Nanobody variants against a gamma-glutamylcyclotransferase family protein

The target is a gamma-glutamylcyclotransferase family protein from Thermoactinomycetaceae.

Target sequence: MNLFVYGSLRKGMKYHHLLQGAKLITLSAWIRGLLYDTRQGYPGLTPGNGHVIGEIYHINKQILKRVDQLEDYYGPQDPRNLYERNELYVNTKEYGKIRSFVYTYKMEQWLKQKGIYITEGDWVQYMTKG

Starting nanobody, numbered sequentially rather than by an antibody scheme: QVQLVESGGGVVQPGRSLRLSCAASGFTYGVNLMGWYRQAPGKQRELVASIREYESNTYYADSVKGRFTISRDNSKNTMYLQMNSLKPEDTAVYYCAKKLGPGGLGTYDVWGQGTQVTVSS

Co-folded model of the target and the binder:
Amino acid sequence: MNLFVYGSLRKGMKYHHLLQGAKLITLSAWIRGLLYDTRQGYPGLTPGNGHVIGEIYHINKQILKRVDQLEDYYGPQDPRNLYERNELYVNTKEYGKIRSFVYTYKMEQWLKQKGIYITEGDWVQYMTKG
Amino acid sequence: QVQLVESGGGVVQPGRSLRLSCAASGFTYGVNLMGWYRQAPGKQRELVASIREYESNTYYADSVKGRFTISRDNSKNTMYLQMNSLKPEDTAVYYCAKKLGPGGLGTYDVWGQGTQVTVSS
Repeated sequence: MNLFVYGSLRKGMKYHHLLQGAKLITLSAWIRGLLYDTRQGYPGLTPGNGHVIGEIYHINKQILKRVDQLEDYYGPQDPRNLYERNELYVNTKEYGKIRSFVYTYKMEQWLKQKGIYITEGDWVQYMTKG
Repeated sequence: QVQLVESGGGVVQPGRSLRLSCAASGFTYGVNLMGWYRQAPGKQRELVASIREYESNTYYADSVKGRFTISRDNSKNTMYLQMNSLKPEDTAVYYCAKKLGPGGLGTYDVWGQGTQVTVSS
């Protein structure tokens, strides 16, 4: 199964180590959407007419379980969820579109009101600018 | 720093009600998950109910659905657990907890000291 990562799980970011044992598919992936800094040390992805830069890894069930725990995902439409997990087609430089798991931030209105929109859609670039 | 203090525990007969309070001191930015947990002697700590600060979405363990109600008063920075139709199996120390973000791969980040609830005839 494939995972699209765009934030704290990206190569060089705080939680990348949770992907230990995953196979890198590409460092050059993107999806339509809006990226926000939650101002809590991690980003949120919402629907919208922008682009969000990320990476795709091939993962197993054990890795998926650890990532679900990180993302506060308790199952489909659970009221405790901070993020929802969906399967979406993700664009790649090398391989066209790859169906991948994507975590989207559930509290969209909170992000629009309290978050910081990241115009370039690139969390790694954003975190290294300072 | 955020601190959580539970109150409202006690000894009651089966079928009665109690209302627990969790007063939070300090403020944290974000949409944080808060919850009530309980631990009976010799048992693992278990989630009872959860609520997010920004929205009214609630979660209940199956064992308490329809009997317990979680709520918040944002003006008082206080979370409540209304416990109706109490049963002896609800006997436990009840803890409130707050998760300050999705990270950490673990349990909640801040815990109260607990309040005892005893349901017996």

All structures and binding effects described here are computed predictions, not laboratory measurements.

1. What does R52->Y do in the nanobody's CDR2? The arginine forms a salt bridge with target D72, hydrogen-bonds to the backbone of target R80, and rests against target L82 and M107. Result: The mutant is predicted to bind more weakly than the starting design, which remains the template, meaning the best design so far. The mutant cannot be placed reliably on the target. Tyrosine probably makes a poor substitute for arginine's flexible stem and broad, charged tip.

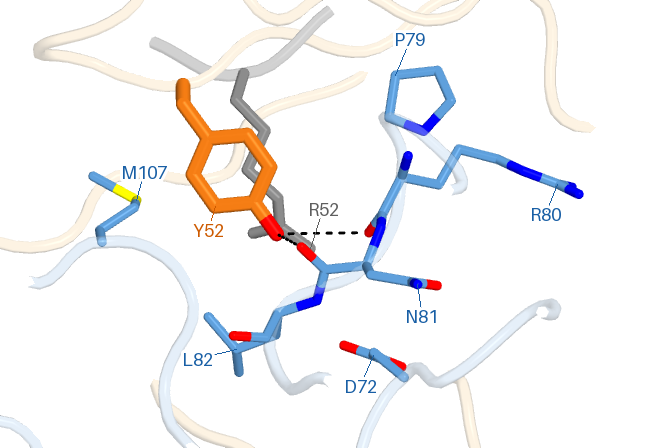
R52->Y near target D72, R80, L82 and M107, with the old side chain gray, the new one orange and target residues blue. The close-ups each come from a single predicted structure, whose polar contacts are dashed; the text goes by what most predictions agree on, which may be fewer bonds.

2. How does L33->A fare in CDR1, where the leucine lies against target R80? Result: The mutation is computed to be strongly unfavorable and is dropped. No dependable binding arrangement emerges, but alanine is plausibly too short to support the hydrocarbon stretch of the target arginine.

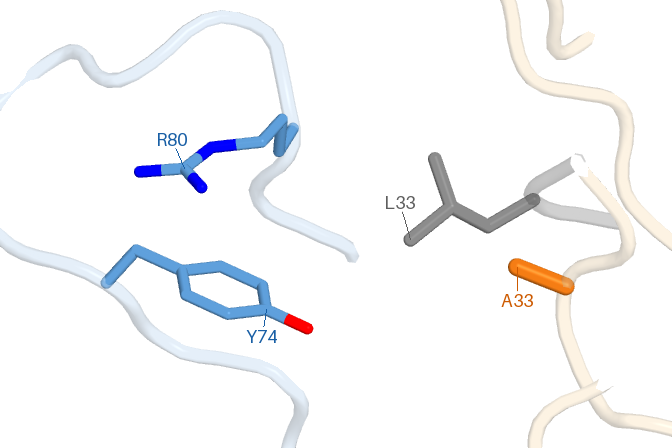
L33->A beside target Y74 and R80.

3. What happens with L105->V, which shortens a CDR3 leucine that contacts target L18 and L70? Result: Predicted binding is about the same, and the template keeps leucine. Valine only grazes target Q69, which suggests that the original hydrophobic contacts contribute little.

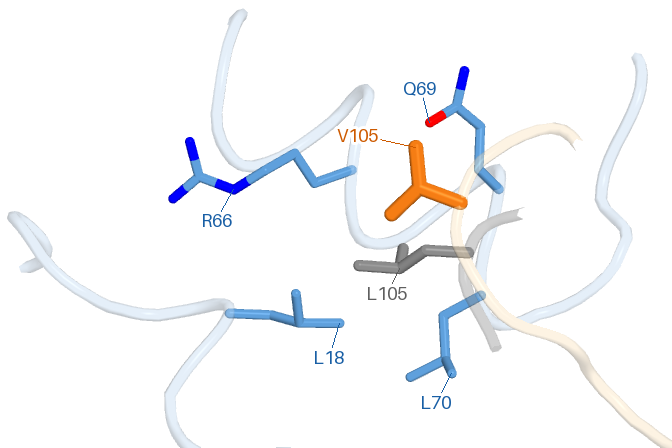
L105->V with target L18, R66, Q69 and L70.

4. What does G30->I do to CDR1, where the glycine lightly brushes target Q40 and W110? Result: This mutant is predicted to bind far more weakly, so glycine stays. The mutant's position on the target is uncertain. A bulky, branched side chain may crowd the loop or prevent a backbone shape that glycine allows.

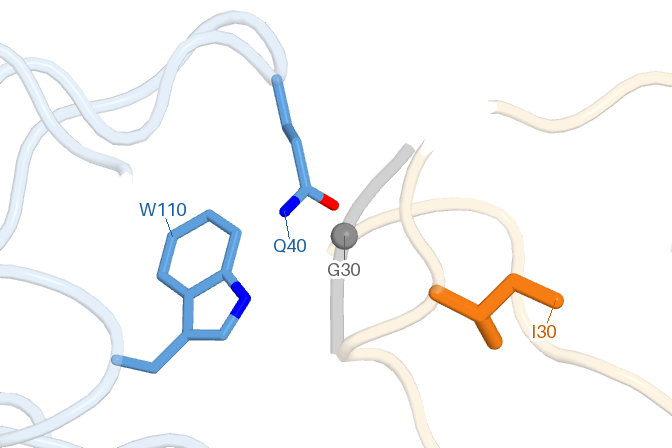
G30->I near target Q40 and W110.

5. How does Y59->I affect CDR2, where the tyrosine leans on target R80? Result: The change is computed to be unfavorable and is not kept. There is no trustworthy complex to inspect, though a flat ring probably lies against arginine better than a branched aliphatic group does.

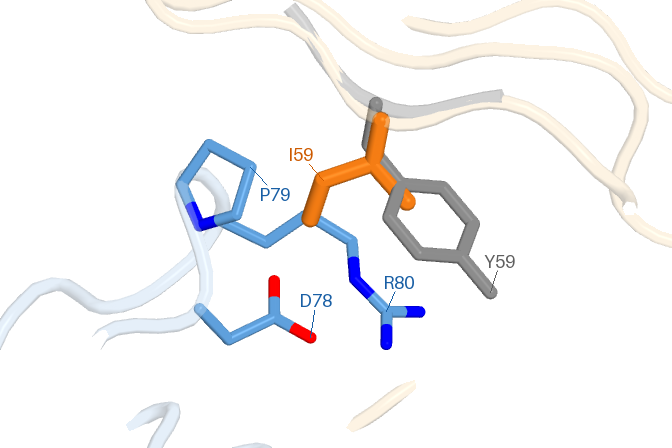
Y59->I, with the mutant laid onto the template's pose, near target D78, P79 and R80.

6. What comes of E55->S, which swaps a CDR2 glutamate touching target M107 for a small, neutral residue? Result: The mutant is predicted to bind more tightly and becomes the template. Serine still touches M107, and nanobody Y29 gains a hydrogen bond to the backbone of target T38. A likely reason is that an uncharged residue costs less to shield from water beside a nonpolar methionine.

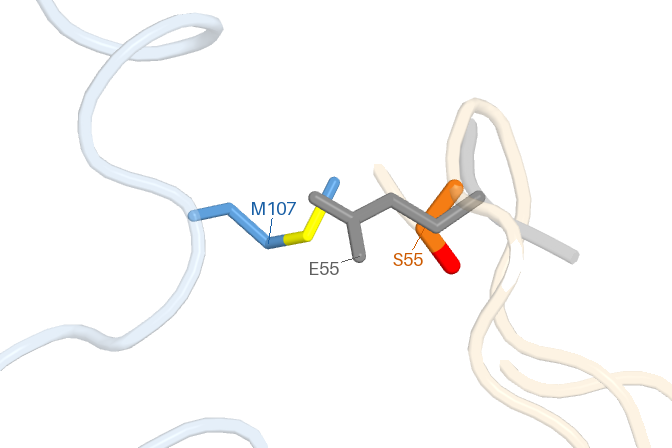
E55->S next to target M107.

7. What is the effect of T58->A, at a CDR2 threonine that only skims target P79? Result: The mutation is computed to be favorable and joins S55 in the template. Alanine makes the same glancing contact. Elsewhere, nanobody Y29 loses its backbone hydrogen bond to target Q40, and nanobody Y59 loses a contact with target P79. These changes do not explain the gain.

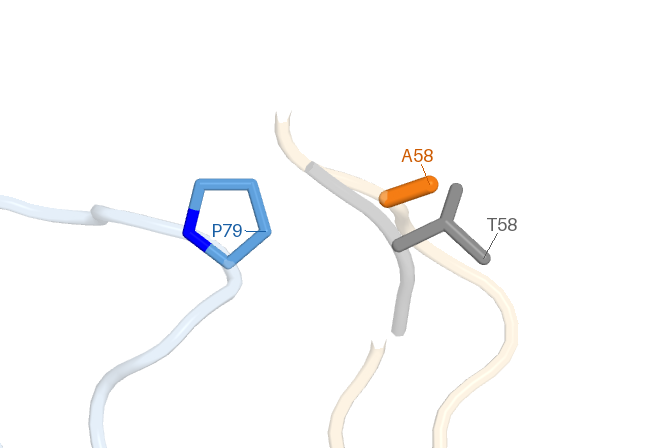
T58->A beside target P79.

8. How does CDR3 respond to G103->V, given that the glycine makes only faint contact with target Q69, L70 and D72? Result: The mutation is computed to be roughly neutral and is not carried forward. Valine settles against target Y42, E71 and L82. Any benefit from that packing may be offset by the cost of fitting valine into the loop.

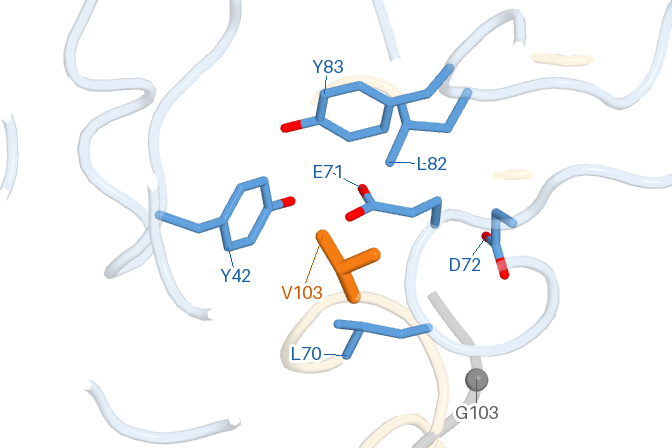
G103->V, with the old binder laid onto the new pose, near target Y42, L70, E71, D72 and L82.

9. What does R52->Y do now that the template carries S55 and A58? Here the arginine pairs with target D72, hydrogen-bonds to the target R80 backbone and touches target L82. Result: The mutant is predicted to bind far more weakly, and arginine stays. Tyrosine keeps the hydrogen bond and contacts target R80, N81, L82 and M107, but the salt bridge is gone. Nanobody V31 gains a backbone hydrogen bond to target Q40, while nanobody L33 loses its packing against target R80. The added contacts apparently cannot replace arginine's combination of charge and shape.

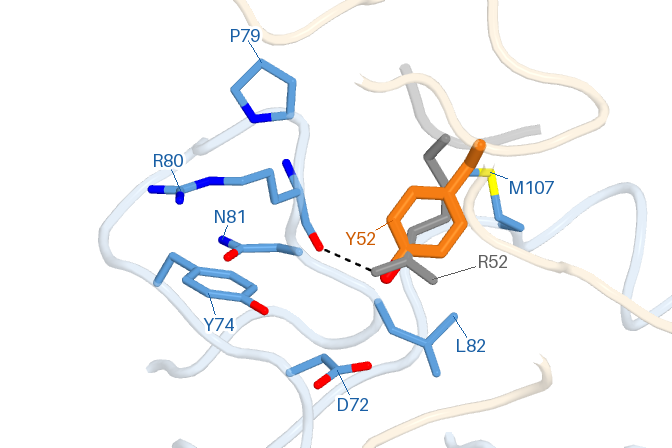
R52->Y among target D72, R80, N81, L82 and M107.

10. What follows from G101->N, at a CDR3 glycine just within reach of target D72? Result: Predicted binding is essentially unchanged, and the template stays as it is. Asparagine finds no consistent partner on the target, although nanobody Y29 regains its backbone hydrogen bond to target Q40. The new side chain probably sits outside the working interface.

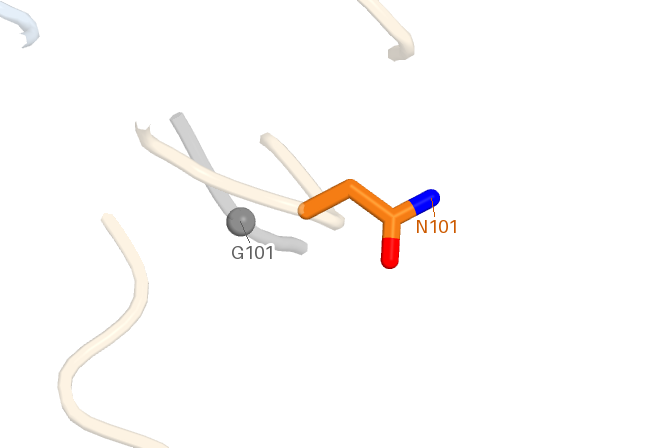
G101->N, with no target residue close enough to be drawn.

11. How does S55->I compare with the template, whose serine rests on target M107? Result: The two are predicted to bind about equally well, so serine is retained. Isoleucine reaches both K106 and M107 on the target, and nanobody V31 picks up target L82. This site seems to accept quite different uncharged side chains without rewarding extra bulk.

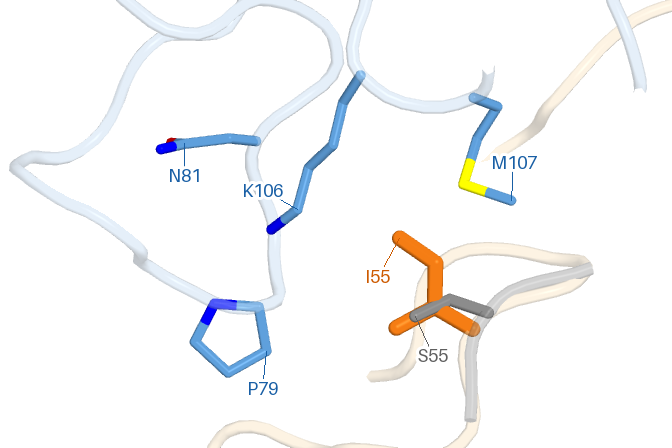
S55->I with target P79, N81, K106 and M107.

12. What happens when Y59->N replaces the ring lying against target R80 with a small amide? Result: The mutant is predicted to bind more weakly and is set aside. Asparagine touches target P79 and R80, and nanobody V31 gains a contact with target L82. As with isoleucine, the missing ingredient may be an aromatic face, which can attract arginine's positive charge through a cation–pi interaction.

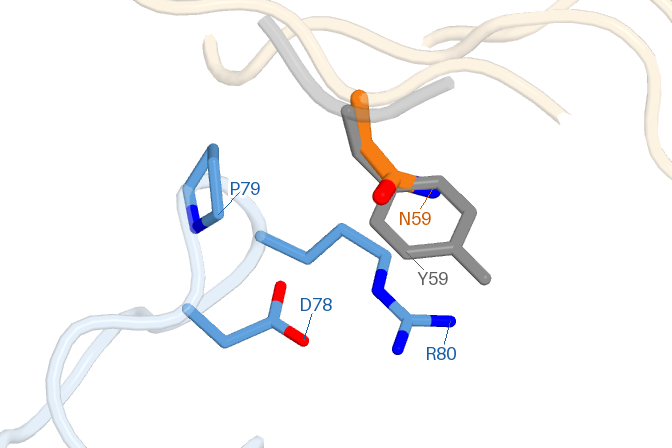
Y59->N near target D78, P79 and R80.

13. What does R52->K change? Lysine keeps the positive charge of the arginine, which pairs with target D72, bonds to the target R80 backbone and contacts target L82. Result: The swap is computed to be strongly unfavorable, and the template keeps arginine. Lysine preserves all of those interactions and also presses against R80. Nanobody Y29 gains a backbone hydrogen bond to target Q40, and nanobody V31 meets target L82. The contacts do not account for the loss, though arginine's flat guanidinium group may hold its partners with better geometry than lysine's amine.

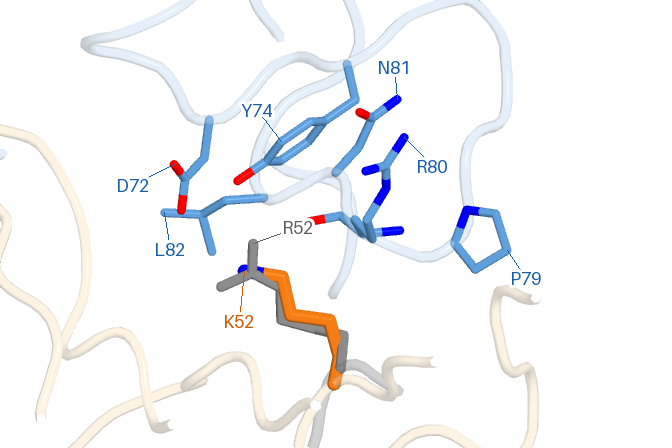
R52->K among target D72, Y74, R80 and L82.

14. What is the effect of S55->G, which removes the side chain touching target M107? Result: The mutant is predicted to bind much more weakly, so serine remains. Glycine makes no lasting target contact, and nanobody Y54 now meets M107. Nanobody Y29 loses its hydrogen bond to the target T38 backbone, along with its contacts to target R39 and W110. Glycine may loosen CDR2 and shift how CDR1 sits, which serine and isoleucine avoid.

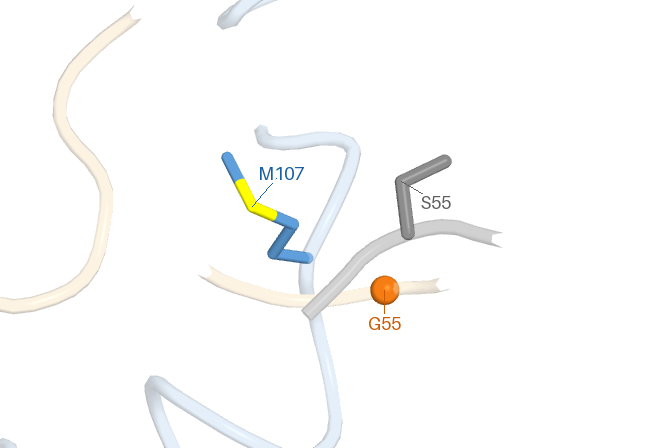
S55->G next to target M107.

15. How does Y59->F fare, taking the hydroxyl off the ring that contacts target R80? Result: Computed binding is about level with the template, which keeps tyrosine. Phenylalanine still lies against R80. Set beside the isoleucine and asparagine mutants, this suggests that the ring matters and the hydroxyl is dispensable.

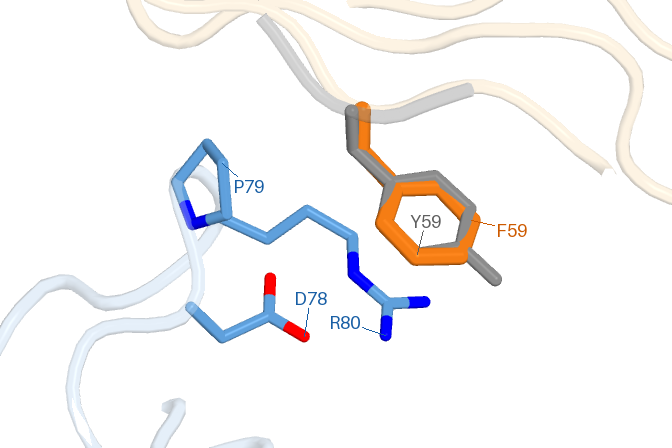
Y59->F beside target D78, P79 and R80.

16. What does Y59->E do, putting a negative charge where tyrosine meets the positively charged target R80? Result: The mutation is computed to be strongly unfavorable and is not adopted. Glutamate touches R80 but also comes close to the negatively charged target D78. Nanobody S55 loses target M107, while nanobody Y29 gains a backbone hydrogen bond to target Q40. Repulsion from D78 probably adds to the cost of losing the ring.

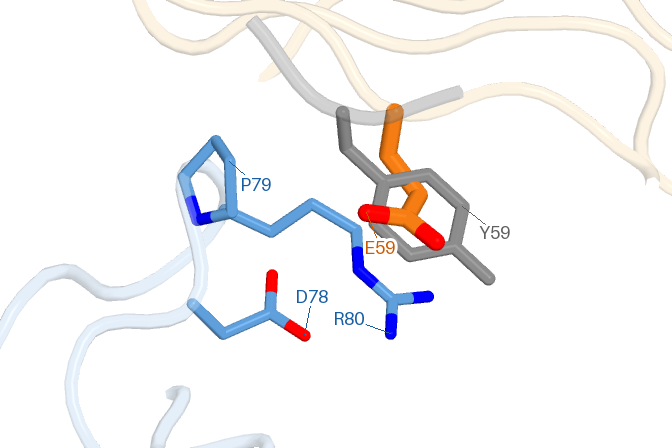
Y59->E with target D78, P79 and R80.

The best design overall carries E55->S and T58->A. It is predicted to bind far more tightly than the starting nanobody, with moderate confidence in the modelled interface.

Final sequence: QVQLVESGGGVVQPGRSLRLSCAASGFTYGVNLMGWYRQAPGKQRELVASIREYSSNAYYADSVKGRFTISRDNSKNTMYLQMNSLKPEDTAVYYCAKKLGPGGLGTYDVWGQGTQVTVSS

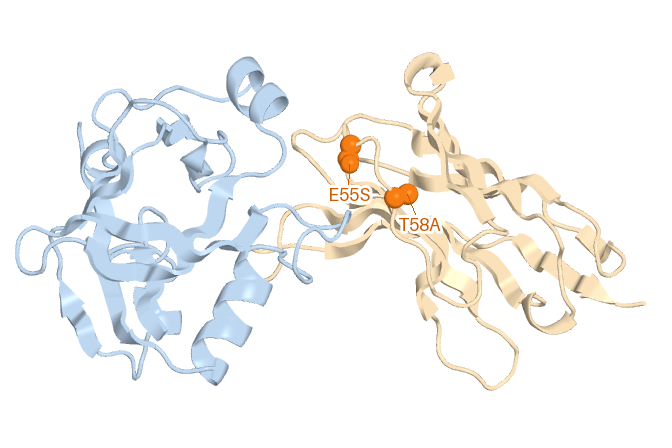
The whole final complex, with the target pale blue, the nanobody pale orange and the side chains from E55->S and T58->A as orange spheres.

What does this target want from a binder? The predictions favor a close fit around its loop residues D72, R80 and L82. That calls for arginine at nanobody position 52, where even lysine falls far short, plus leucine at 33 and an aromatic ring at 59, both lying against target R80. Beside target M107, nanobody position 55 does best with an uncharged side chain such as serine or isoleucine. Alanine is favored over threonine at 58, for reasons the contacts leave open.

In the final model, nanobody Y29 also contacts target R39, Q40 and W110 and hydrogen-bonds to the backbones of target T38 and K114, while nanobody K99 forms a salt bridge with target D72. Neither position is mutated here, so their importance is untested.

The substitutions tried at nanobody positions 101, 103 and 105 make little predicted difference. Elsewhere on the nanobody, the predictions favor avoiding isoleucine at 30, alanine at 33, tyrosine or lysine at 52, glycine or glutamate at 55, and loss of the ring at 59, especially to an acidic side chain near target D78.